User: What chemical problem does a binder face on the Mu-like prophage FluMu N-terminal domain-containing protein from Mesorhizobium?

Advisor: The site is a helical surface and a neighbouring loop, where charged side chains lie among hydrophobic ones. A binder must displace water there while finding partners for the polar groups it buries. All structures and binding effects here are model predictions, and experiments might show otherwise.

User: The target sequence is: MSAMKAVSVLISVRVAQEGNVHGREIIKGTDDEIPEEMFESLAKAGYVEAIASGKKGKKTKPSADEAREAMIADLGALSDDELAGIIKAEKITVDAADSRDAVLGKIADARIAAQA

The starting binder, a nanobody, is: QVQLVESGGGLVQAGGSLRLSCAVSGRTSTAYIIGWFRQAPGKEREFVAGISWIDDKTYVADSAKGRFTISRDNAKNSVYLQMDSLKPEDTALYYCAARDLFTGSDASDPSRYEYWGQGTQVTVSS

Structure prediction before any mutation:
Amino acid sequence: MSAMKAVSVLISVRVAQEGNVHGREIIKGTDDEIPEEMFESLAKAGYVEAIASGKKGKKTKPSADEAREAMIADLGALSDDELAGIIKAEKITVDAADSRDAVLGKIADARIAAQA
Amino acid sequence: QVQLVESGGGLVQAGGSLRLSCAVSGRTSTAYIIGWFRQAPGKEREFVAGISWIDDKTYVADSAKGRFTISRDNAKNSVYLQMDSLKPEDTALYYCAARDLFTGSDASDPSRYEYWGQGTQVTVSS
């Protein structure tokens, strides 16, 4: 029986699969599990890298929408005074008619734009 | 709690100028808009101008544009309404008010202003 190792897939590649003579393809940008005996060679070649054990299911890189939602969630935990400090320091344009949620989105969008 | 004290009202001739001051004290954290409202006898309270405490963005009613300027002085925790080219119809009790920044309502909506001063009278004679 082969022990399995959780990995992040950096480049799509076909890997051995028990009971399947053609193997299966693991997809770039997804999390998957591969036989441990394959890990060293695939990682050295740059196809995979290890992820923390104990997670179940596939883990993928967050999409742009998921990254934005995570930023908004983190910002939403801040007090109004902390948000005001961010607005001032980062020169975020806000309007009197903006709801709190709209302001969180404006901060997140400005931070995303600054990364480009 | 925020406390607001207006000053600078008085009697002035039409065409004259007057500067109102609003001293802001109490809670020092600062996600507020400070607004000036006015109320003439028999009329509803009317928005005049407002300023965001965070970034100095200003909001000016159409009736005041070109004549009134709102500003603030961080060092004195004060907001000023410079009123030029005054007309008899500007005669009113002028209130300073404060609201939270994140209420989702237009700066002109008095129902969103939680803190109010007692007002200062401006009288413009013909």

Both are numbered sequentially, without an antibody scheme. The first variant has phenylalanine in place of Ile33, isoleucine in place of Tyr59 and lysine in place of Thr103. Ile33 and Tyr59 rest on target Ala96, Tyr59 also hydrogen-bonds to its backbone, and Thr103 grazes target Asp98. Does binding rise?

Advisor: No, predicted binding falls sharply, and no reliable pose emerges. Isoleucine cannot make tyrosine's hydrogen bond, but any of the three replacements could contribute. The starting design remains the baseline, against which each variant is compared until one beats it.

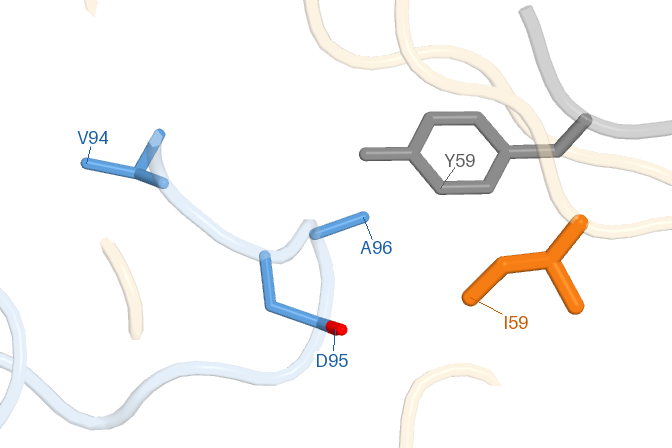
Isoleucine in place of Tyr59 near target Val94, Asp95 and Ala96, with the old side chain gray, the new one orange and target residues blue. Only one of the repeated predictions is pictured each time, with dashes for its possible hydrogen bonds; the text counts only contacts that most of the models share.

User: Take tryptophan in place of Arg99 and histidine in place of Phe102, both in CDR3. Arg99 touches target Ala96 and hydrogen-bonds to its backbone; Phe102 nestles among target Asp80, Leu83, Ile87, Arg100 and Val103. Tighter, looser or the same?

Advisor: Much looser, by prediction, with no trustworthy pose. Histidine may be too polar for that largely hydrophobic patch, or tryptophan too bulky beside the loop.

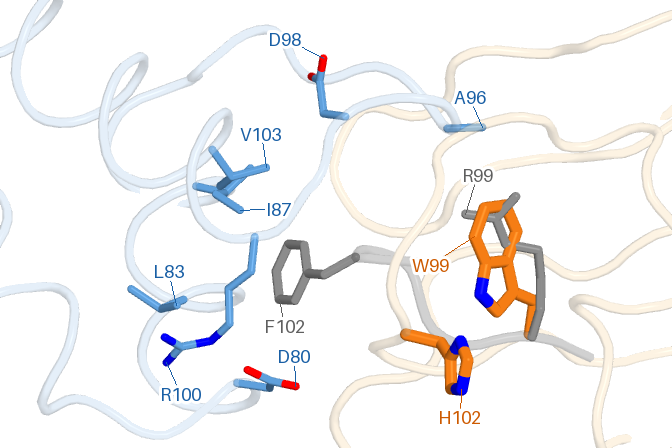
Histidine in place of Phe102 and tryptophan in place of Arg99, overlaid on the earlier pose near target Leu83, Ile87 and Ala96.

User: Might aspartate in place of Tyr59 and glutamate in place of Phe102, at those same loop and helix contacts, bind more poorly?

Advisor: Yes, poorer binding is expected, and the pose is uncertain. Two aromatic rings give way to negative charges facing an already acidic surface, which plausibly hurts.

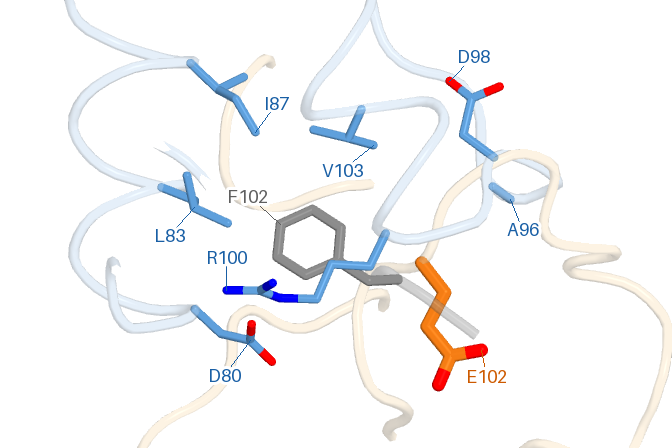
Glutamate in place of Phe102, overlaid on the earlier pose near target Asp80, Leu83, Ile87 and Arg100.

User: CDR2's Ile54 lies against target Ala84 and Ile87, and CDR3's Gly104 shares a backbone hydrogen bond with target Asp98. Would leucine in place of Ile54 and phenylalanine in place of Gly104 destabilise the complex?

Advisor: Yes, it is likely destabilised severely, and cannot be modelled with confidence. Altered branching or a bulky ring might spoil the fit, but this pair cannot tell us which.

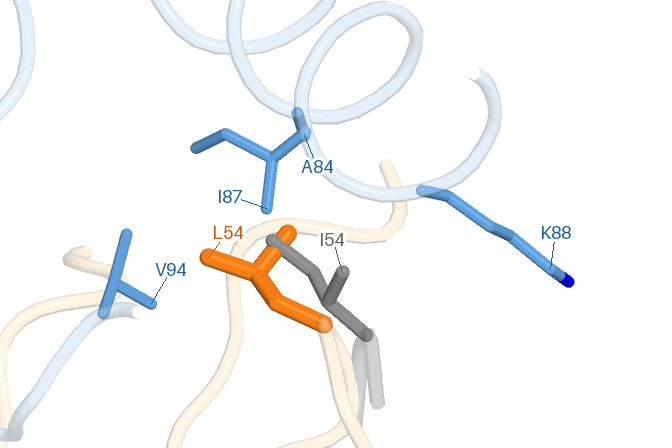
Leucine in place of Ile54, overlaid on the earlier pose near target Ala84, Ile87 and Lys88.

User: Does binding rise with just valine in place of Tyr59, the CDR2 residue holding target Ala96?

Advisor: No, predicted binding drops steeply, without a dependable pose. This isolates the position. Valine, like isoleucine and aspartate, lacks tyrosine's ring and reach, so packing combined with a hydrogen bond to the backbone probably matters.

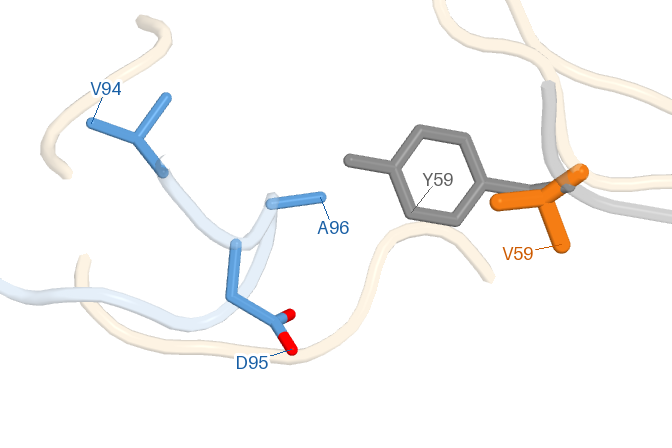
Valine in place of Tyr59 beside target Val94, Asp95 and Ala96.

User: What is the verdict on glycine in place of Ser105, a CDR3 residue that only brushes target Ala96 and Ala97?

Advisor: Tighter, as predicted, so this becomes the baseline. Gly105 forms backbone hydrogen bonds with both alanines, and binder Leu101 settles onto target Val94. Glycine's flexibility probably lets the loops meet more closely. That seems to outweigh losing Gly104's bond to target Asp98 and bringing binder Asp100 near the like-charged target Asp80.

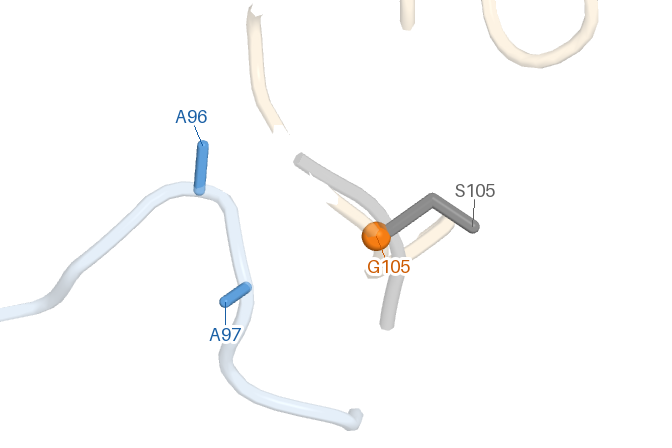
Glycine in place of Ser105 beside target Ala96 and Ala97.

User: CDR2's Ser52 has no stable contact with the target. Might glutamine in place of Ser52 bind more poorly?

Advisor: No, it should bind better, and it is carried forward. Gln52 hydrogen-bonds to the backbone of target Val94 and Ala96. Its longer side chain apparently carries a neutral amide across a gap that serine cannot span.

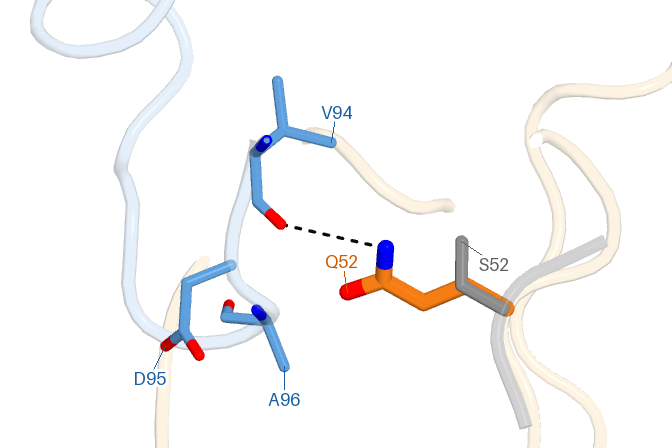
Glutamine in place of Ser52 near target Val94, Asp95 and Ala96.

User: Would serine in place of Thr30 and lysine in place of Arg99 destabilise the complex? Thr30, in CDR1, skims target Ala84 and Lys88, while Arg99 both bonds to and leans on target Ala96.

Advisor: Yes, the complex is likely destabilised. Ser30 grazes only Ala84. Lys99 keeps the hydrogen bond but loses the packing, and binder Gly105 loses its bond to Ala96. Arginine's broad, flat end may support this junction better, though the serine could share the blame.

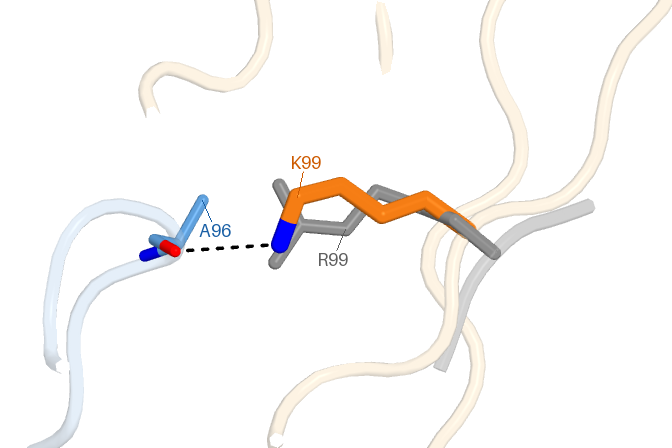
Lysine in place of Arg99 beside target Ala96.

User: Does binding rise with valine in place of Ile33, the CDR1 residue resting on target Ala96?

Advisor: No, predicted binding stays about flat, and the baseline keeps isoleucine. The shorter valine scarcely reaches Ala96, and Gly105's bond to that residue disappears. The contacts do not explain why this costs so little.

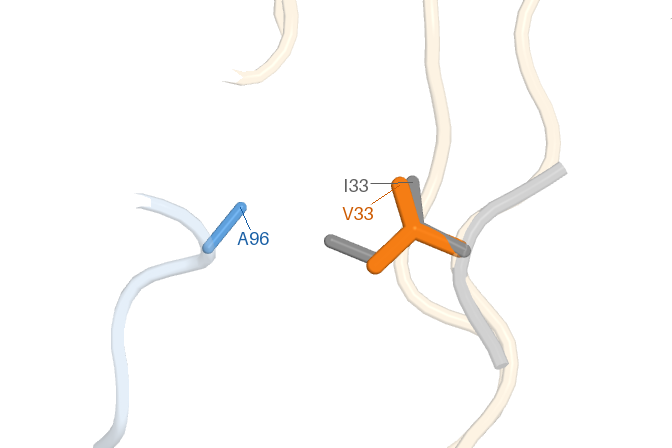
Valine in place of Ile33 beside target Ala96.

User: Consider isoleucine in place of Thr30 and valine in place of Ile54. Thr30 lightly touches target Ala84 and Lys88, and Ile54 now lies against both, plus Ile87. Tighter, looser or the same?

Advisor: Tighter in the prediction, and both replacements join the baseline. Ile30 packs against Ala84 and Lys88, while Val54 keeps Ile87 and Lys88 but gives up Ala84. Together they may cover the helix more snugly, including lysine's hydrocarbon stem, although neither can be credited alone.

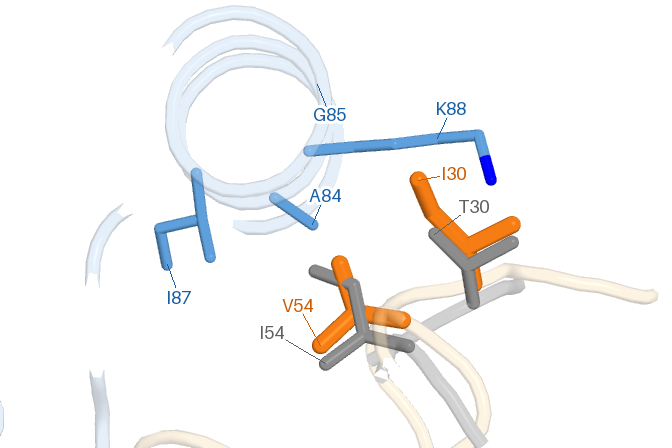
Isoleucine in place of Thr30 and valine in place of Ile54 near target Ala84, Ile87 and Lys88.

User: Arg27 forms a salt bridge with target Asp81, Ala31 grazes target Asp80, Asp81 and Ala84, and binder Asp100 sits near Asp80. Might threonine in place of Arg27, lysine in place of Ala31 and asparagine in place of Asp100 bind more poorly?

Advisor: No, this variant should bind better, and it becomes the baseline. Thr27 has no lasting contact, but Lys31 takes over the salt bridge and lies against both target aspartates. Asn100 hydrogen-bonds to Asp80, and binder Phe102 adds contact with Ala84. Relieving repulsion while keeping a positive partner for Asp81 plausibly explains the shared gain.

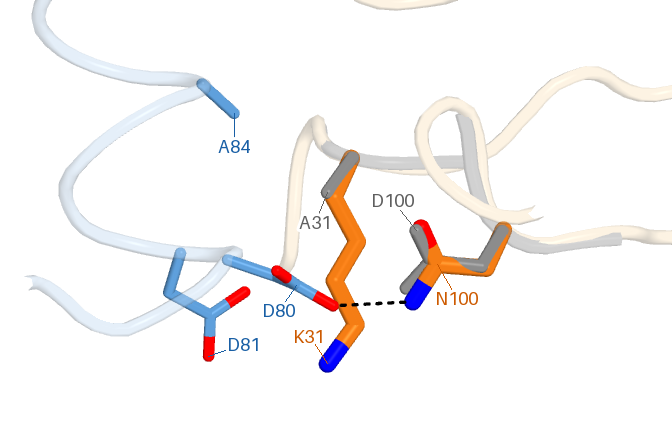
Lysine in place of Ala31 and asparagine in place of Asp100 near target Asp80, Asp81 and Ala84.

User: Would asparagine in place of Leu101, the CDR3 residue against target Val94, destabilise the complex?

Advisor: Yes, it is likely destabilised greatly. Asn101 merely brushes target Val94, Asp95, Ala96 and Asp98, and Gly105 loses its bond to Ala96. Binder Phe102 gains a backbone hydrogen bond with target Arg100, apparently too little compensation. Although similar in size, asparagine is probably too polar to replace leucine against valine.

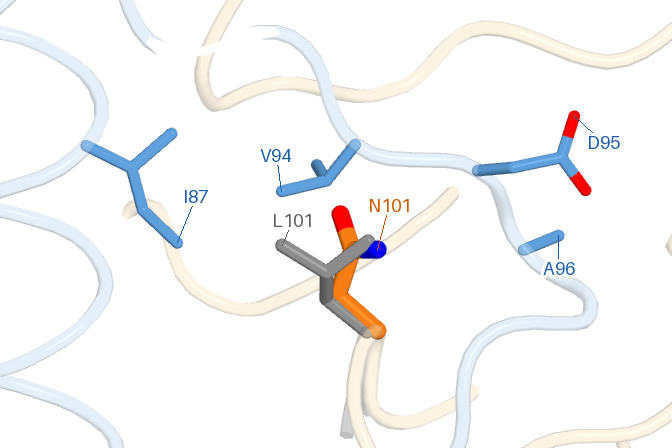
Asparagine in place of Leu101 near target Ile87, Val94, Asp95 and Ala96.

User: Phe102 now contacts target Asp80, Leu83, Ala84, Ile87, Arg100 and Val103. Does binding rise with aspartate in place of Phe102?

Advisor: No, predicted binding falls heavily, leaving no credible pose. Aspartate could in principle pair with target Arg100, but it would put charge beside Asp80 and several hydrophobic side chains. Together with the histidine and glutamate variants, this suggests the patch needs a large nonpolar group.

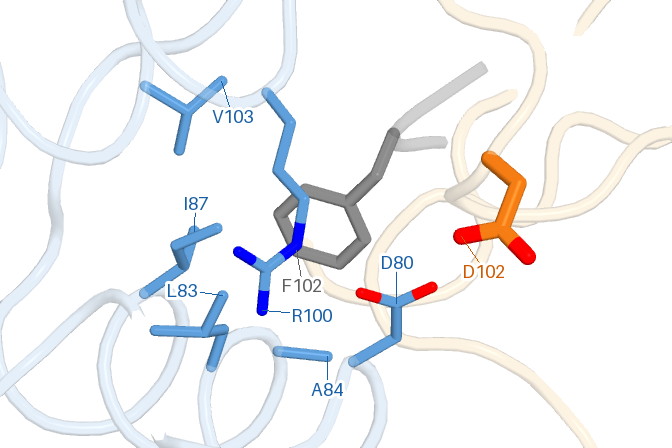
Aspartate in place of Phe102, overlaid on the earlier pose near target Asp80, Leu83, Ile87 and Arg100.

User: And the verdict on tyrosine in place of Asn100, which hydrogen-bonds to target Asp80?

Advisor: Looser, according to the prediction. Tyr100 finds no consistent contact, and hydrogen bonds vanish between binder Ser29 and target Asp81, and between Gly105 and Ala96. A compact neutral donor seems to suit Asp80 better than a long ring whose hydroxyl sits elsewhere.

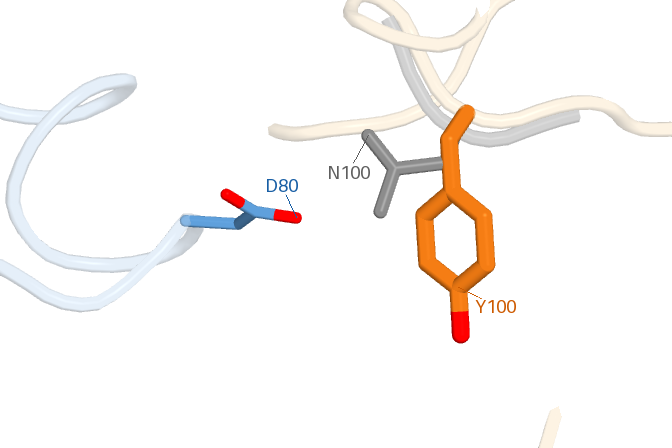
Tyrosine in place of Asn100 near target Asp80.

User: Might glutamate in place of Gln52, now hydrogen-bonded to the backbone of target Ala96, bind more poorly?

Advisor: Yes, far poorer binding is expected. Glu52 only skims target Val94 and Ala96, and binder Lys31 stops packing against Asp81. Glutamate has glutamine's reach but cannot donate a hydrogen bond to a backbone carbonyl, and its charge is probably unwelcome near target Asp95.

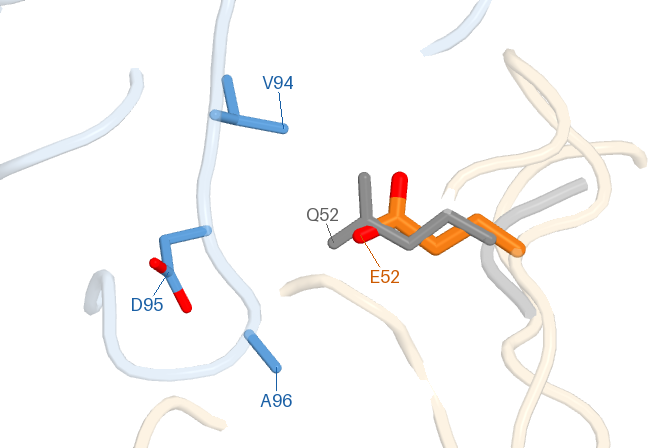
Glutamate in place of Gln52 near target Val94, Asp95 and Ala96.

User: Would alanine in place of Glu114, a CDR3 residue without regular target contact, destabilise the complex?

Advisor: No, stability likely stays about the same, and the baseline is unchanged. Ala114 does not engage the target either, so this position is presumably too remote for its charge to matter much.

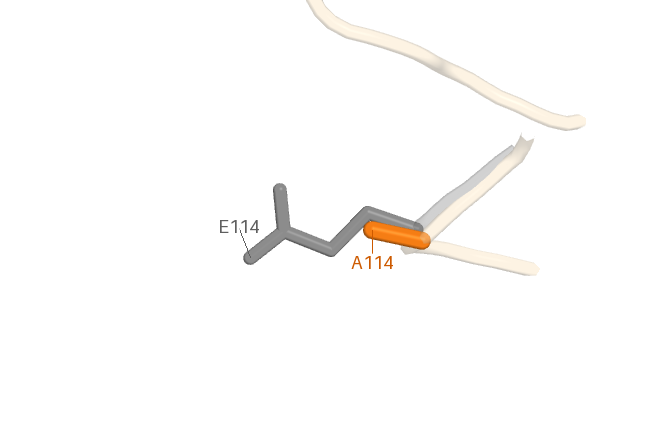
Alanine in place of Glu114, with no target residue close enough to draw.

User: Gly104 now just grazes target Ala96, Ala97 and Asp98. Does binding rise with phenylalanine in place of Gly104 on its own?

Advisor: No, predicted binding falls. Phe104 packs against target Asp98 and Ser99, but binder Phe102 loses contact with target Arg100. The ring may gain a polar surface at the cost of shifting a more valuable neighbour, which would also fit the earlier variant containing it.

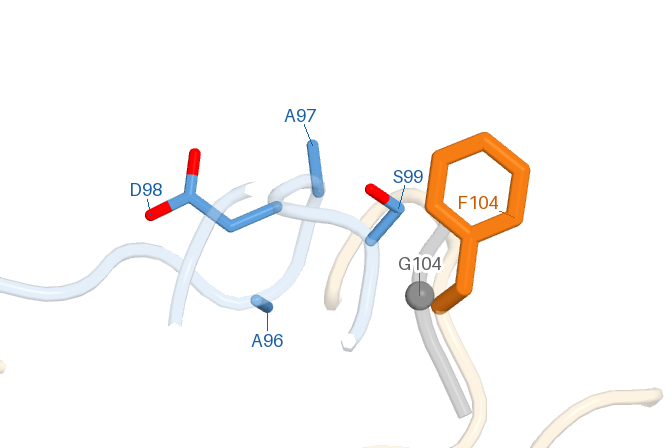
Phenylalanine in place of Gly104 near target Ala96, Ala97, Asp98 and Ser99.

User: Which design comes out best overall?

Advisor: The baseline carrying Thr27, Ile30, Lys31, Gln52, Val54, Asn100 and Gly105. It is predicted to bind far better than the start, with a confidently modelled interface, although framework Arg72 sits near the like-charged target Lys88.

Its sequence is: QVQLVESGGGLVQAGGSLRLSCAVSGTTSIKYIIGWFRQAPGKEREFVAGIQWVDDKTYVADSAKGRFTISRDNAKNSVYLQMDSLKPEDTALYYCAARNLFTGGDASDPSRYEYWGQGTQVTVSS

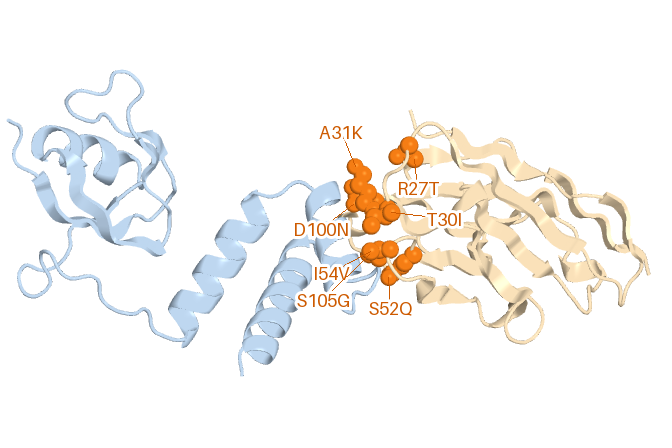
The whole final complex, with the target pale blue, the binder pale orange and side chains differing from the start as orange spheres.

User: So what does this target want from a binder?

Advisor: On the helices, the predictions favor hydrophobic cover: binder Phe102 against target Leu83, Ile87 and Val103, with aliphatic residues at binder positions 30 and 54 around target Ala84, Ile87 and Lys88. Target Asp80 and Asp81 suit positive or neutral donors, supplied by Lys31, Asn100 and Ser29.

On the loop, they favor hydrogen bonds to the backbone of target Ala96, from binder Tyr59, Gln52, Arg99 and a flexible Gly105. Binder Leu101 provides a nonpolar partner for target Val94, and Lys57 a salt bridge to target Asp95.

They disfavor shortening Tyr59, placing acids at binder positions 52 or 102, making 101 polar, and adding bulky rings at 100 or 104.